# Side-chain swaps in a minibinder against an endospore appendage protein

The target was an endospore appendages core domain-containing protein from Bacillaceae, and the sequence used may represent one domain of it. The site consisted of exposed β-strands and their adjoining loops, which a 63-residue minibinder approached with its third strand and its helix. All structures and binding effects described here were computed, not measured.

Target sequence: MASCSDCFDCFNTDTTVSCDFVKDKVCVGWSMPQGVNQDIYVTSGVNVFSSGFVAYDSGAAEFISVTFYNDGTQVGTPLIVYAGGSVSFTATNFTRIEVTVPDSEEGDISSGLVCLTPRYQVNCDAV

Starting binder sequence: GWYQIRLSEDEDYVILKVKYEFPSGNILKLGFRFRKEKFSEEILKEQLEEIEEAFKEAEKENQ

Modelled complex:
């Protein structure tokens, strides 16, 4: 009988790593006053990779800025979206998306849409 | 880093697609849509300048 002194079999680790991925489609309207910035998508600290878009549908501001963050660290630089337009993206390693609306007209409300299909690991255990 | 730019249009929009490859080999893909009635060569120039500035900053950070 083989002894445990050659414990390769005793450490029979499954070389297959099993990760659960959530793939979901999220579409939600965003709305905010001129001159503010606000998160339009936030995870609970889970890193996300996703394709999607942010649309700027209505408002007096000529453009808005879209910024991706990984927690407190900005990922890349802000993306400019002109009124009536949108930006589509394929991005990795972010936890939130922020829209910044510049000053425009007193009382103006900018609005639009954010849609994405985020993928994130919820459990990643050696099995 | 290198980037590639493609411009196209459909019935209602002008579409600007940008692909950026970081020094790490990671790829960022972006697509911008502009309403045709609001689009101009000036707006395109401004958008491209902002994209180029953003990529220069990303290269400085080595991220």
């Amino acid at each position: 009988m083989a002894s445990c002194s050659d414990c390769f079999d005793c450490f029979n680790t499954d070389t297959t790593v099993s990760c659960d991925f959530v793939k979901d489609k999220v579409c939600v309207g965003w709305s905010m006053p001129q001159g503010v910035n606000q998160d339009i998508y936030v995870t609970s600290g889970v890193n996300v990779f996703s394709s999607g878009f942010v649309a700027y549908d209505s408002g007096a501001a000529e453009f808005i800025s879209v910024t991706f963050y990984n927690d407190g660290t900005q990922v890349g630089t802000p993306l400019i979206v002109y009124a009536g337009g949108s930006v589509s993206f394929t991005a990795t390693n972010f936890t939130r998306i922020e829209v910044t609306v510049p000053d425009s007209e007193e009382g103006d409300i900018s609005s639009g849409l954010v849609c994405l299909t985020p993928r994130y690991q919820v459990n990643c255990d050696a099995v | 880093g290198w980037y590639q730019i493609r411009l196209s249009e459909d019935e209602d929009y002008v579409i600007l697609k940008v692909k950026y490859e970081f020094p790490s080999g990671n790829i960022l893909k972006l697509g911008f849509r502009f309403r045709k009635e609001k689009f101009s060569e000036e707006i395109l120039k401004e958008q491209l300048e902002e994209i180029e500035e953003a990529f220069k900053e990303a290269e400085k950070e080595n991220q």

In the starting model, binder Lys29, Gly31 and Arg33 paired through backbone hydrogen bonds with target Thr90, Ser88 and Ser86, respectively. The binder's helix lay across target Tyr82, Ile80 and Thr77. Each trial was built on the running best and compared with it. All swaps were in the binder.

## The paired strand and its neighbors

Trial 1 combined Gly31Ala and Phe32Leu in the third strand, and predicted affinity fell. Gly31 had hydrogen-bonded to target Ser88, and Phe32 had rested against target Val87, but the variant could not be placed reliably. An added methyl group may have crowded the strand pairing, or leucine may have covered Val87 less well than a ring. The trial did not separate these possibilities.

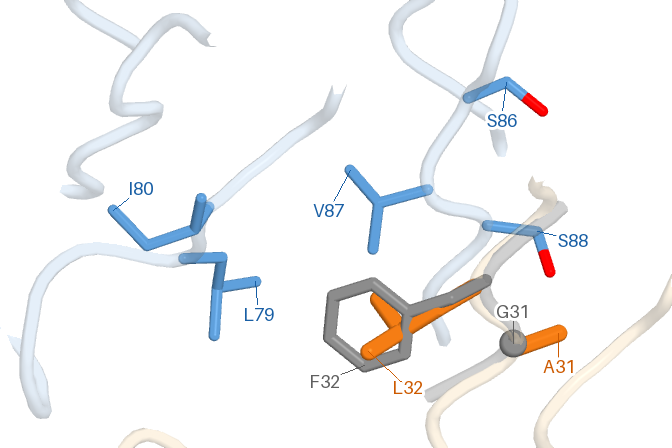
Gly31Ala and Phe32Leu are laid onto the earlier pose near target Ile80, Val87 and Ser88, with old side chains gray, new ones orange and target residues blue. Here and below, any dashes link polar atoms that lie close in one sampled model; the discussion ignores those that don't recur across predictions.

Trial 2 made the single swap Phe32Tyr, which was predicted to be beneficial. Tyrosine lay against target Val87 just as phenylalanine had, keeping an aromatic ring on this hydrophobic side chain. Its hydroxyl gained no evident target partner, so the contacts did not explain the improvement. This variant became the running best.

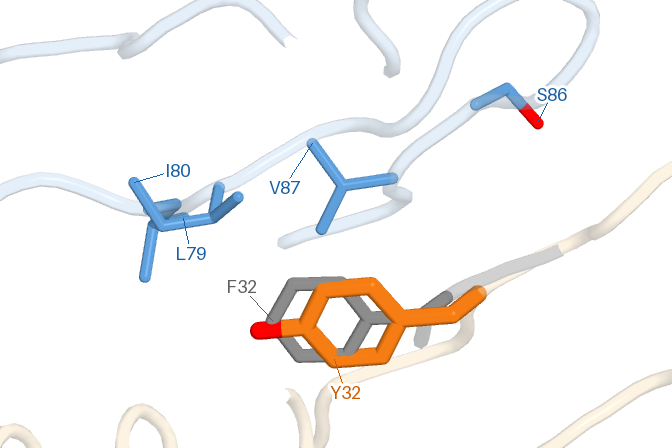
Phe32Tyr is shown with target Leu79, Ile80, Ser86 and Val87.

In trial 3, Arg33Ile in the strand and Ala54Glu in the helix gave a much lower predicted affinity. Arg33 had paired with the backbone of target Ser86, while Ala54 had only grazed target Thr77 and Leu79. No dependable binding mode emerged. Isoleucine retains the same backbone groups, but its branched side chain may have fitted poorly, and glutamate may have brought a charge too close to Leu79.

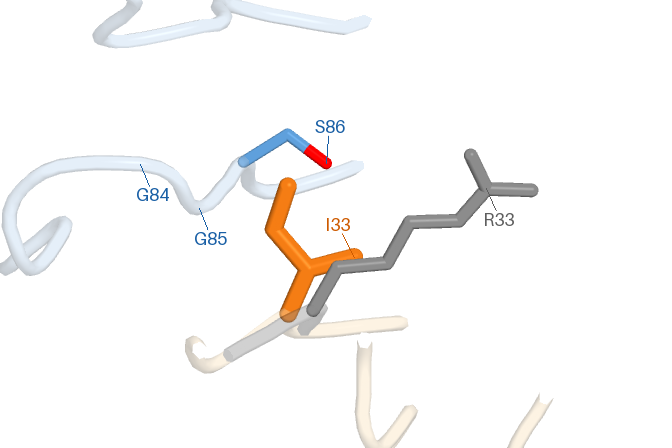
Arg33Ile is overlaid on the earlier pose beside target Gly84, Gly85 and Ser86.

Trial 4 paired Lys29Thr in the strand with Ile43Val in the helix and was computed to be strongly unfavorable. In the running best, Lys29 only brushed target Ser88, Phe89 and Thr90, whereas Ile43 sat against target Tyr82. The variant's position on the target was uncertain. Valine, one carbon smaller, might have covered the tyrosine less fully, although the threonine could also have been responsible.

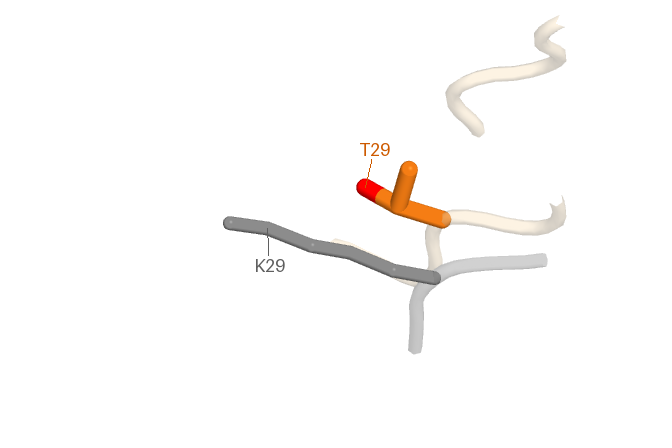
Lys29Thr is shown with no target residue near enough to be drawn.

## The ends of the interface

With Lys38Met, a loop swap made in trial 5, predicted affinity was lower. Lys38 had made only glancing contact with target Ala83, yet the methionine variant had no reliable docked arrangement. So light a contact did not account for the result, although an exposed loop often suits a charged side chain better than a nonpolar one.

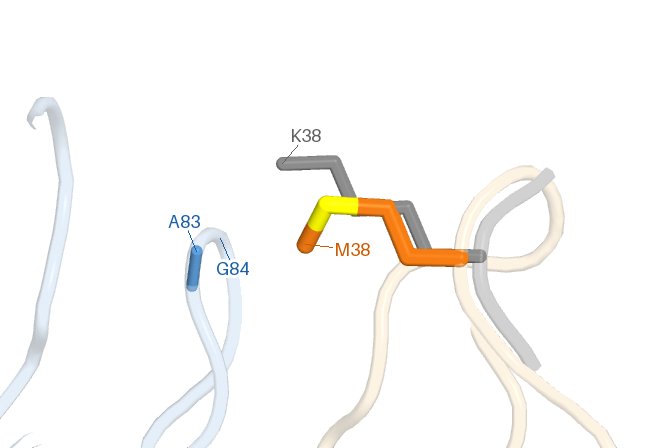
Lys38Met is superimposed on the earlier pose near target Ala83 and Gly84.

Trial 6 reversed a charge near the end of the helix with Glu61Lys, and the swap was predicted to be deleterious. Glu61 had formed a hydrogen bond with the backbone of target Gly76, whereas lysine merely skimmed Gln74 and Gly76. A carboxylate can accept a hydrogen bond from a backbone NH and a lysine amine cannot, which may have contributed.

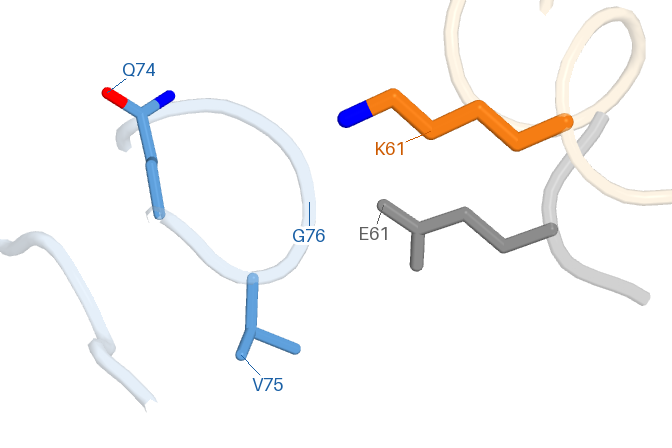
Glu61Lys is shown beside target Gln74, Val75 and Gly76.

## The helix over target Ile80 and Tyr82

Predicted affinity rose in trial 7, which introduced Glu50Asn in the middle of the helix. Both side chains lay against target Ile80, so the gain was not traceable to a new contact. A plausible reading was that a shorter, neutral amide was easier to accommodate than a carboxylate beside this hydrophobic residue. Asn50 joined Tyr32 in the running best.

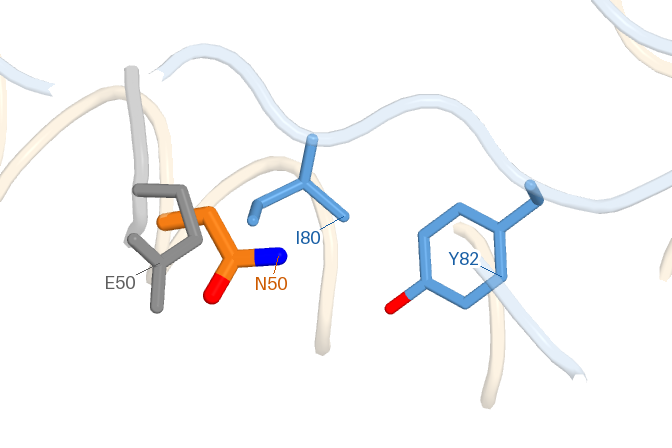
Glu50Asn is shown with target Ile80 and Tyr82.

Trial 8 introduced Leu30Tyr and Asn50Trp together, and predicted affinity fell sharply. Leu30, in the strand, had nestled against target Leu79 and Phe89, and Asn50 against target Ile80. The variant lacked a well-defined placement. Both swaps added bulk where the two proteins already met, so crowding was a reasonable inference, though neither swap could be singled out.

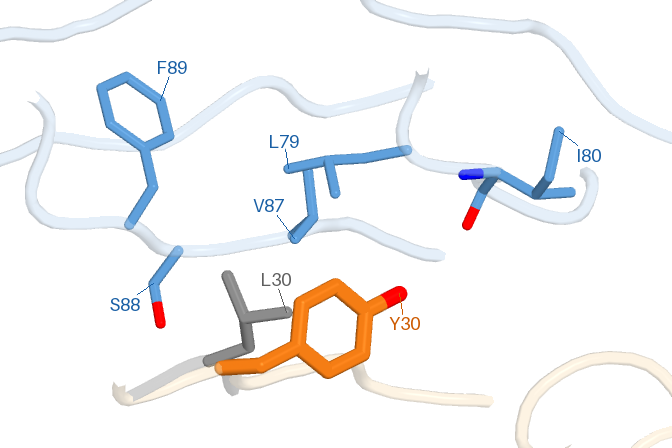
Leu30Tyr is laid onto the earlier pose among target Leu79, Ile80, Val87, Ser88 and Phe89.

The helix swap Gln47Tyr, in trial 9, was computed to be highly unfavorable. Gln47 had served two roles, hydrogen-bonding to the backbone of target Ile80 while lying against target Tyr82. With tyrosine, the complex could not be modelled with confidence. A rigid ring probably could not put a polar group where the slender, flexible glutamine had held its amide.

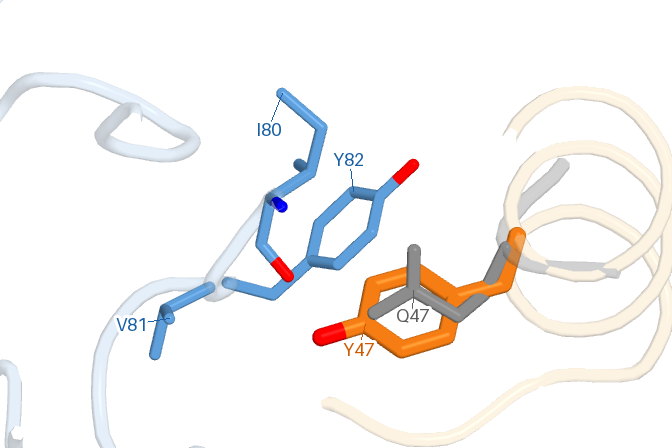
Gln47Tyr is overlaid on the earlier pose next to target Ile80, Val81 and Tyr82.

For trial 10, which combined Glu46Val and Gln47Leu, predicted affinity was far lower. Glu46 had hydrogen-bonded to target Tyr82, although it also sat near the like charge of target Glu62. No trustworthy binding mode was obtained. Valine removed that possible repulsion, but neither new side chain could form a hydrogen bond. The result was consistent with a need for the glutamine amide at position 47, while leaving the separate effect of Glu46Val unknown.

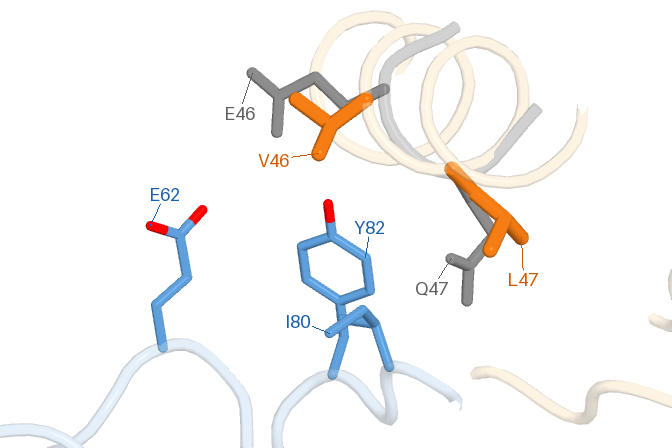
Gln47Leu and Glu46Val are superimposed on the earlier pose with target Glu62, Ile80 and Tyr82.

## The strand toward target Thr90 and Thr92

Trial 11 combined Lys29Gly with Glu61Gln, and predicted affinity was higher. Where Lys29 had only brushed the target, Gly29 formed a backbone hydrogen bond with target Thr90. The pairing also extended to binder Asn26, which bonded to target Thr92 and settled against target Val75. Gln61, in contrast, had no persistent target contact and gave up the bond to Gly76. Removing the lysine side chain may have let the strands draw together, but the swaps were not tested separately. Both were carried into the running best.

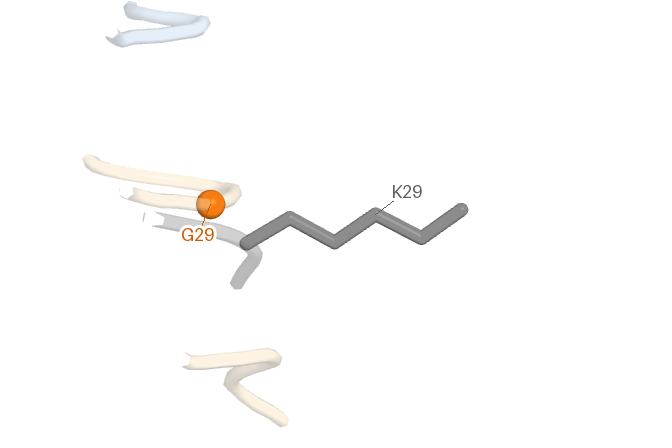
Lys29Gly is shown without target residues, as none lies close enough to be drawn.

In trial 12, Tyr32Val and Asn50Met were together predicted to be strongly deleterious. Tyr32 had covered target Val87, while Asn50 by then only lightly touched target Ile80 and Tyr82. The variant could not be docked convincingly. As in trial 1, loss of the ring at position 32 accompanied a poorer prediction, but the longer methionine may also have been hard to accommodate.

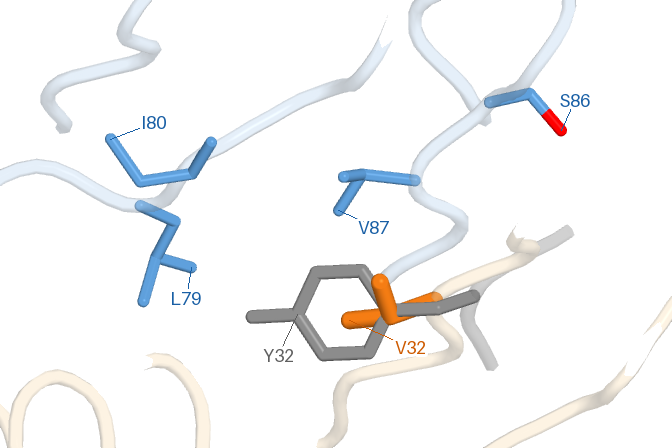
Tyr32Val is shown with target Leu79, Ile80, Ser86 and Val87.

Predicted affinity fell with Asn26Glu in trial 13. Asn26, at the start of the third strand, had contacted target Val75 and Thr92 and hydrogen-bonded to the latter, whereas glutamate held no lasting contact. Binder Ile27 also left target Phe68 and Val75, and binder Leu28 lost its backbone bond to target Thr90. The longer, charged side chain appeared to loosen this whole end of the strand.

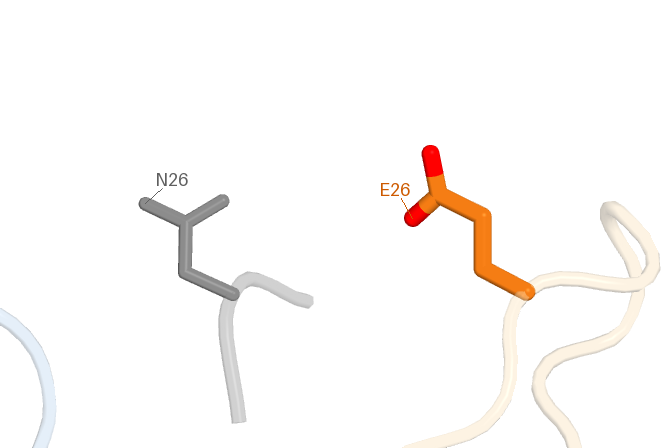
Asn26Glu is shown with the old binder laid onto the new pose and no target residue within drawing range.

Trial 14 made the neighboring strand swap Leu28Ile, which was computed to be very unfavorable. Leu28 had paired with the backbone of target Thr90 and leaned on Thr90 and Thr92. Isoleucine kept none of these contacts steadily, and Asn26 lost its hold on target Val75 and Thr92. Because the two side chains are isomers, shape was the likely cause: branching next to the backbone may have hindered close approach.

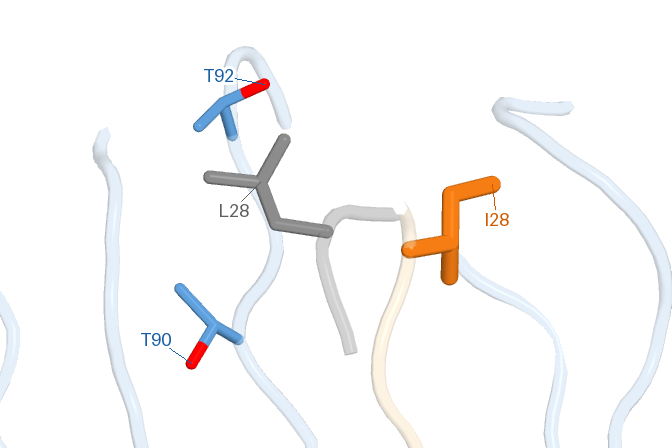
Leu28Ile is shown beside target Thr90 and Thr92.

## The helix along the target Gly76 loop

Trial 15 placed Ala54Leu and Ala58Leu on successive helical turns, and the pair was predicted to be beneficial. Ala54 had touched target Thr77, and Ala58 had no consistent contact. Leu54 reached target Gly76 and Leu79, and Leu58 also met Gly76. Binder Glu57 gained contact with Gly76, while binder Gln61 hydrogen-bonded to the backbone of target Gln74 and Gly76. The leucines probably filled space against the loop, where glycine leaves the backbone accessible. This apparently outweighed the loss of the Asn26 contacts with Val75 and Thr92, and both swaps entered the running best.

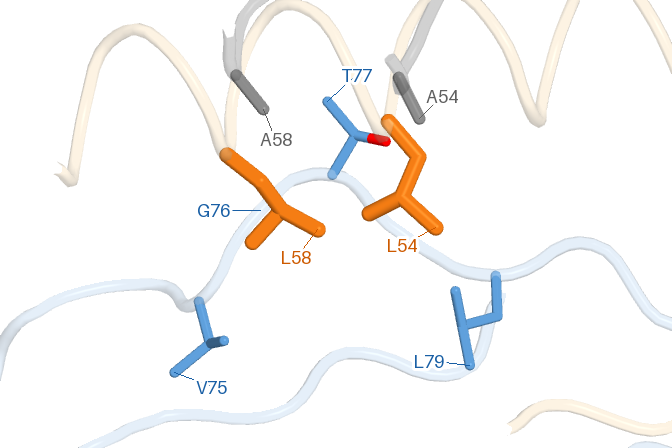
Ala54Leu and Ala58Leu are shown with target Val75, Gly76, Thr77 and Leu79.

Trial 16 combined Ile27Val in the strand with Leu54Ser in the helix, giving a lower predicted affinity. Position 27 was marginal in both models, with isoleucine grazing target Thr90 and valine grazing target Ala91. Position 54 changed more, as the small, polar serine only skimmed Gly76, Thr77 and Leu79. Lost hydrophobic contact there was the likelier explanation, although it was not isolated.

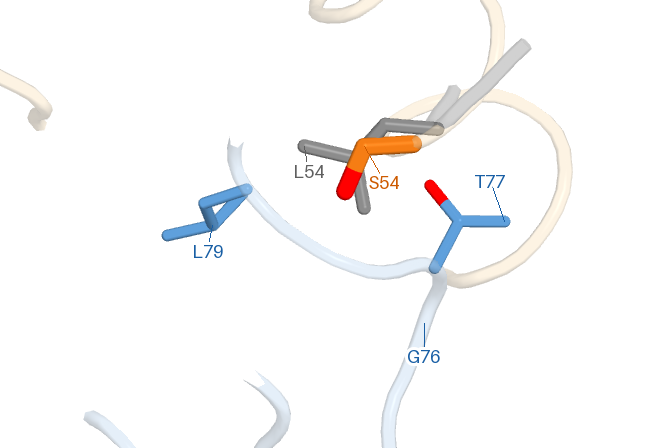
Leu54Ser is shown with target Gly76, Thr77 and Leu79.

## The interface as a whole

The best design overall came from trial 15 and carried Lys29Gly, Phe32Tyr, Glu50Asn, Ala54Leu, Ala58Leu and Glu61Gln. Its predicted affinity was far higher than that of the starting binder, and its interface was modelled with confidence.

Final binder sequence: GWYQIRLSEDEDYVILKVKYEFPSGNILGLGYRFRKEKFSEEILKEQLENIEELFKELEKQNQ

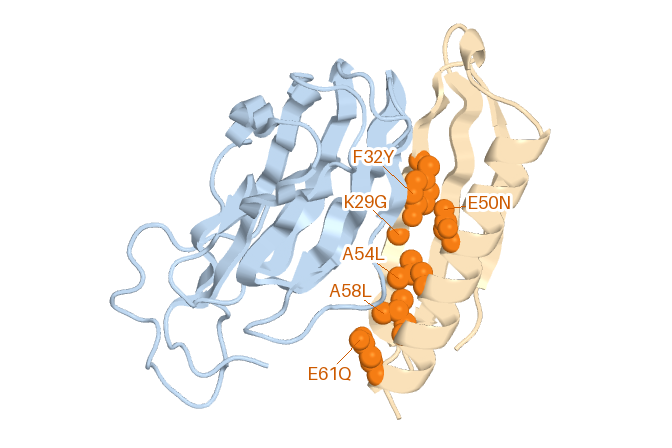
The whole final complex is shown with the target pale blue, the binder pale orange and the side chains that differ from the start as orange spheres.

The predictions favored a binder strand pairing closely with target Ser86, Ser88 and Thr90, through Arg33 and glycines at positions 31 and 29. Between these, they favored leucine at 30 against target Leu79 and Phe89, and an aromatic ring at 32 over target Val87, with tyrosine preferred to phenylalanine. Binder Phe34, Ile43, Glu46 and Gln47 surrounded target Tyr82, with the amide of Gln47 also reaching the Ile80 backbone. Further along the helix, the favored arrangement was a small, neutral asparagine at 50, leucines at 54 and 58 against the Gly76 loop, and glutamine at 61 bonding to that loop's backbone.

Single swaps argued against glutamate at 26, isoleucine at 28, methionine at 38, tyrosine at 47 and lysine at 61. Paired swaps suggested, less firmly, avoiding extra bulk at 30, 31 and 50, loss of the ring at 32, β-branched residues at 29 and 33, a smaller side chain at 43, nonpolar residues at 46 and 47, and polar or charged ones at 54.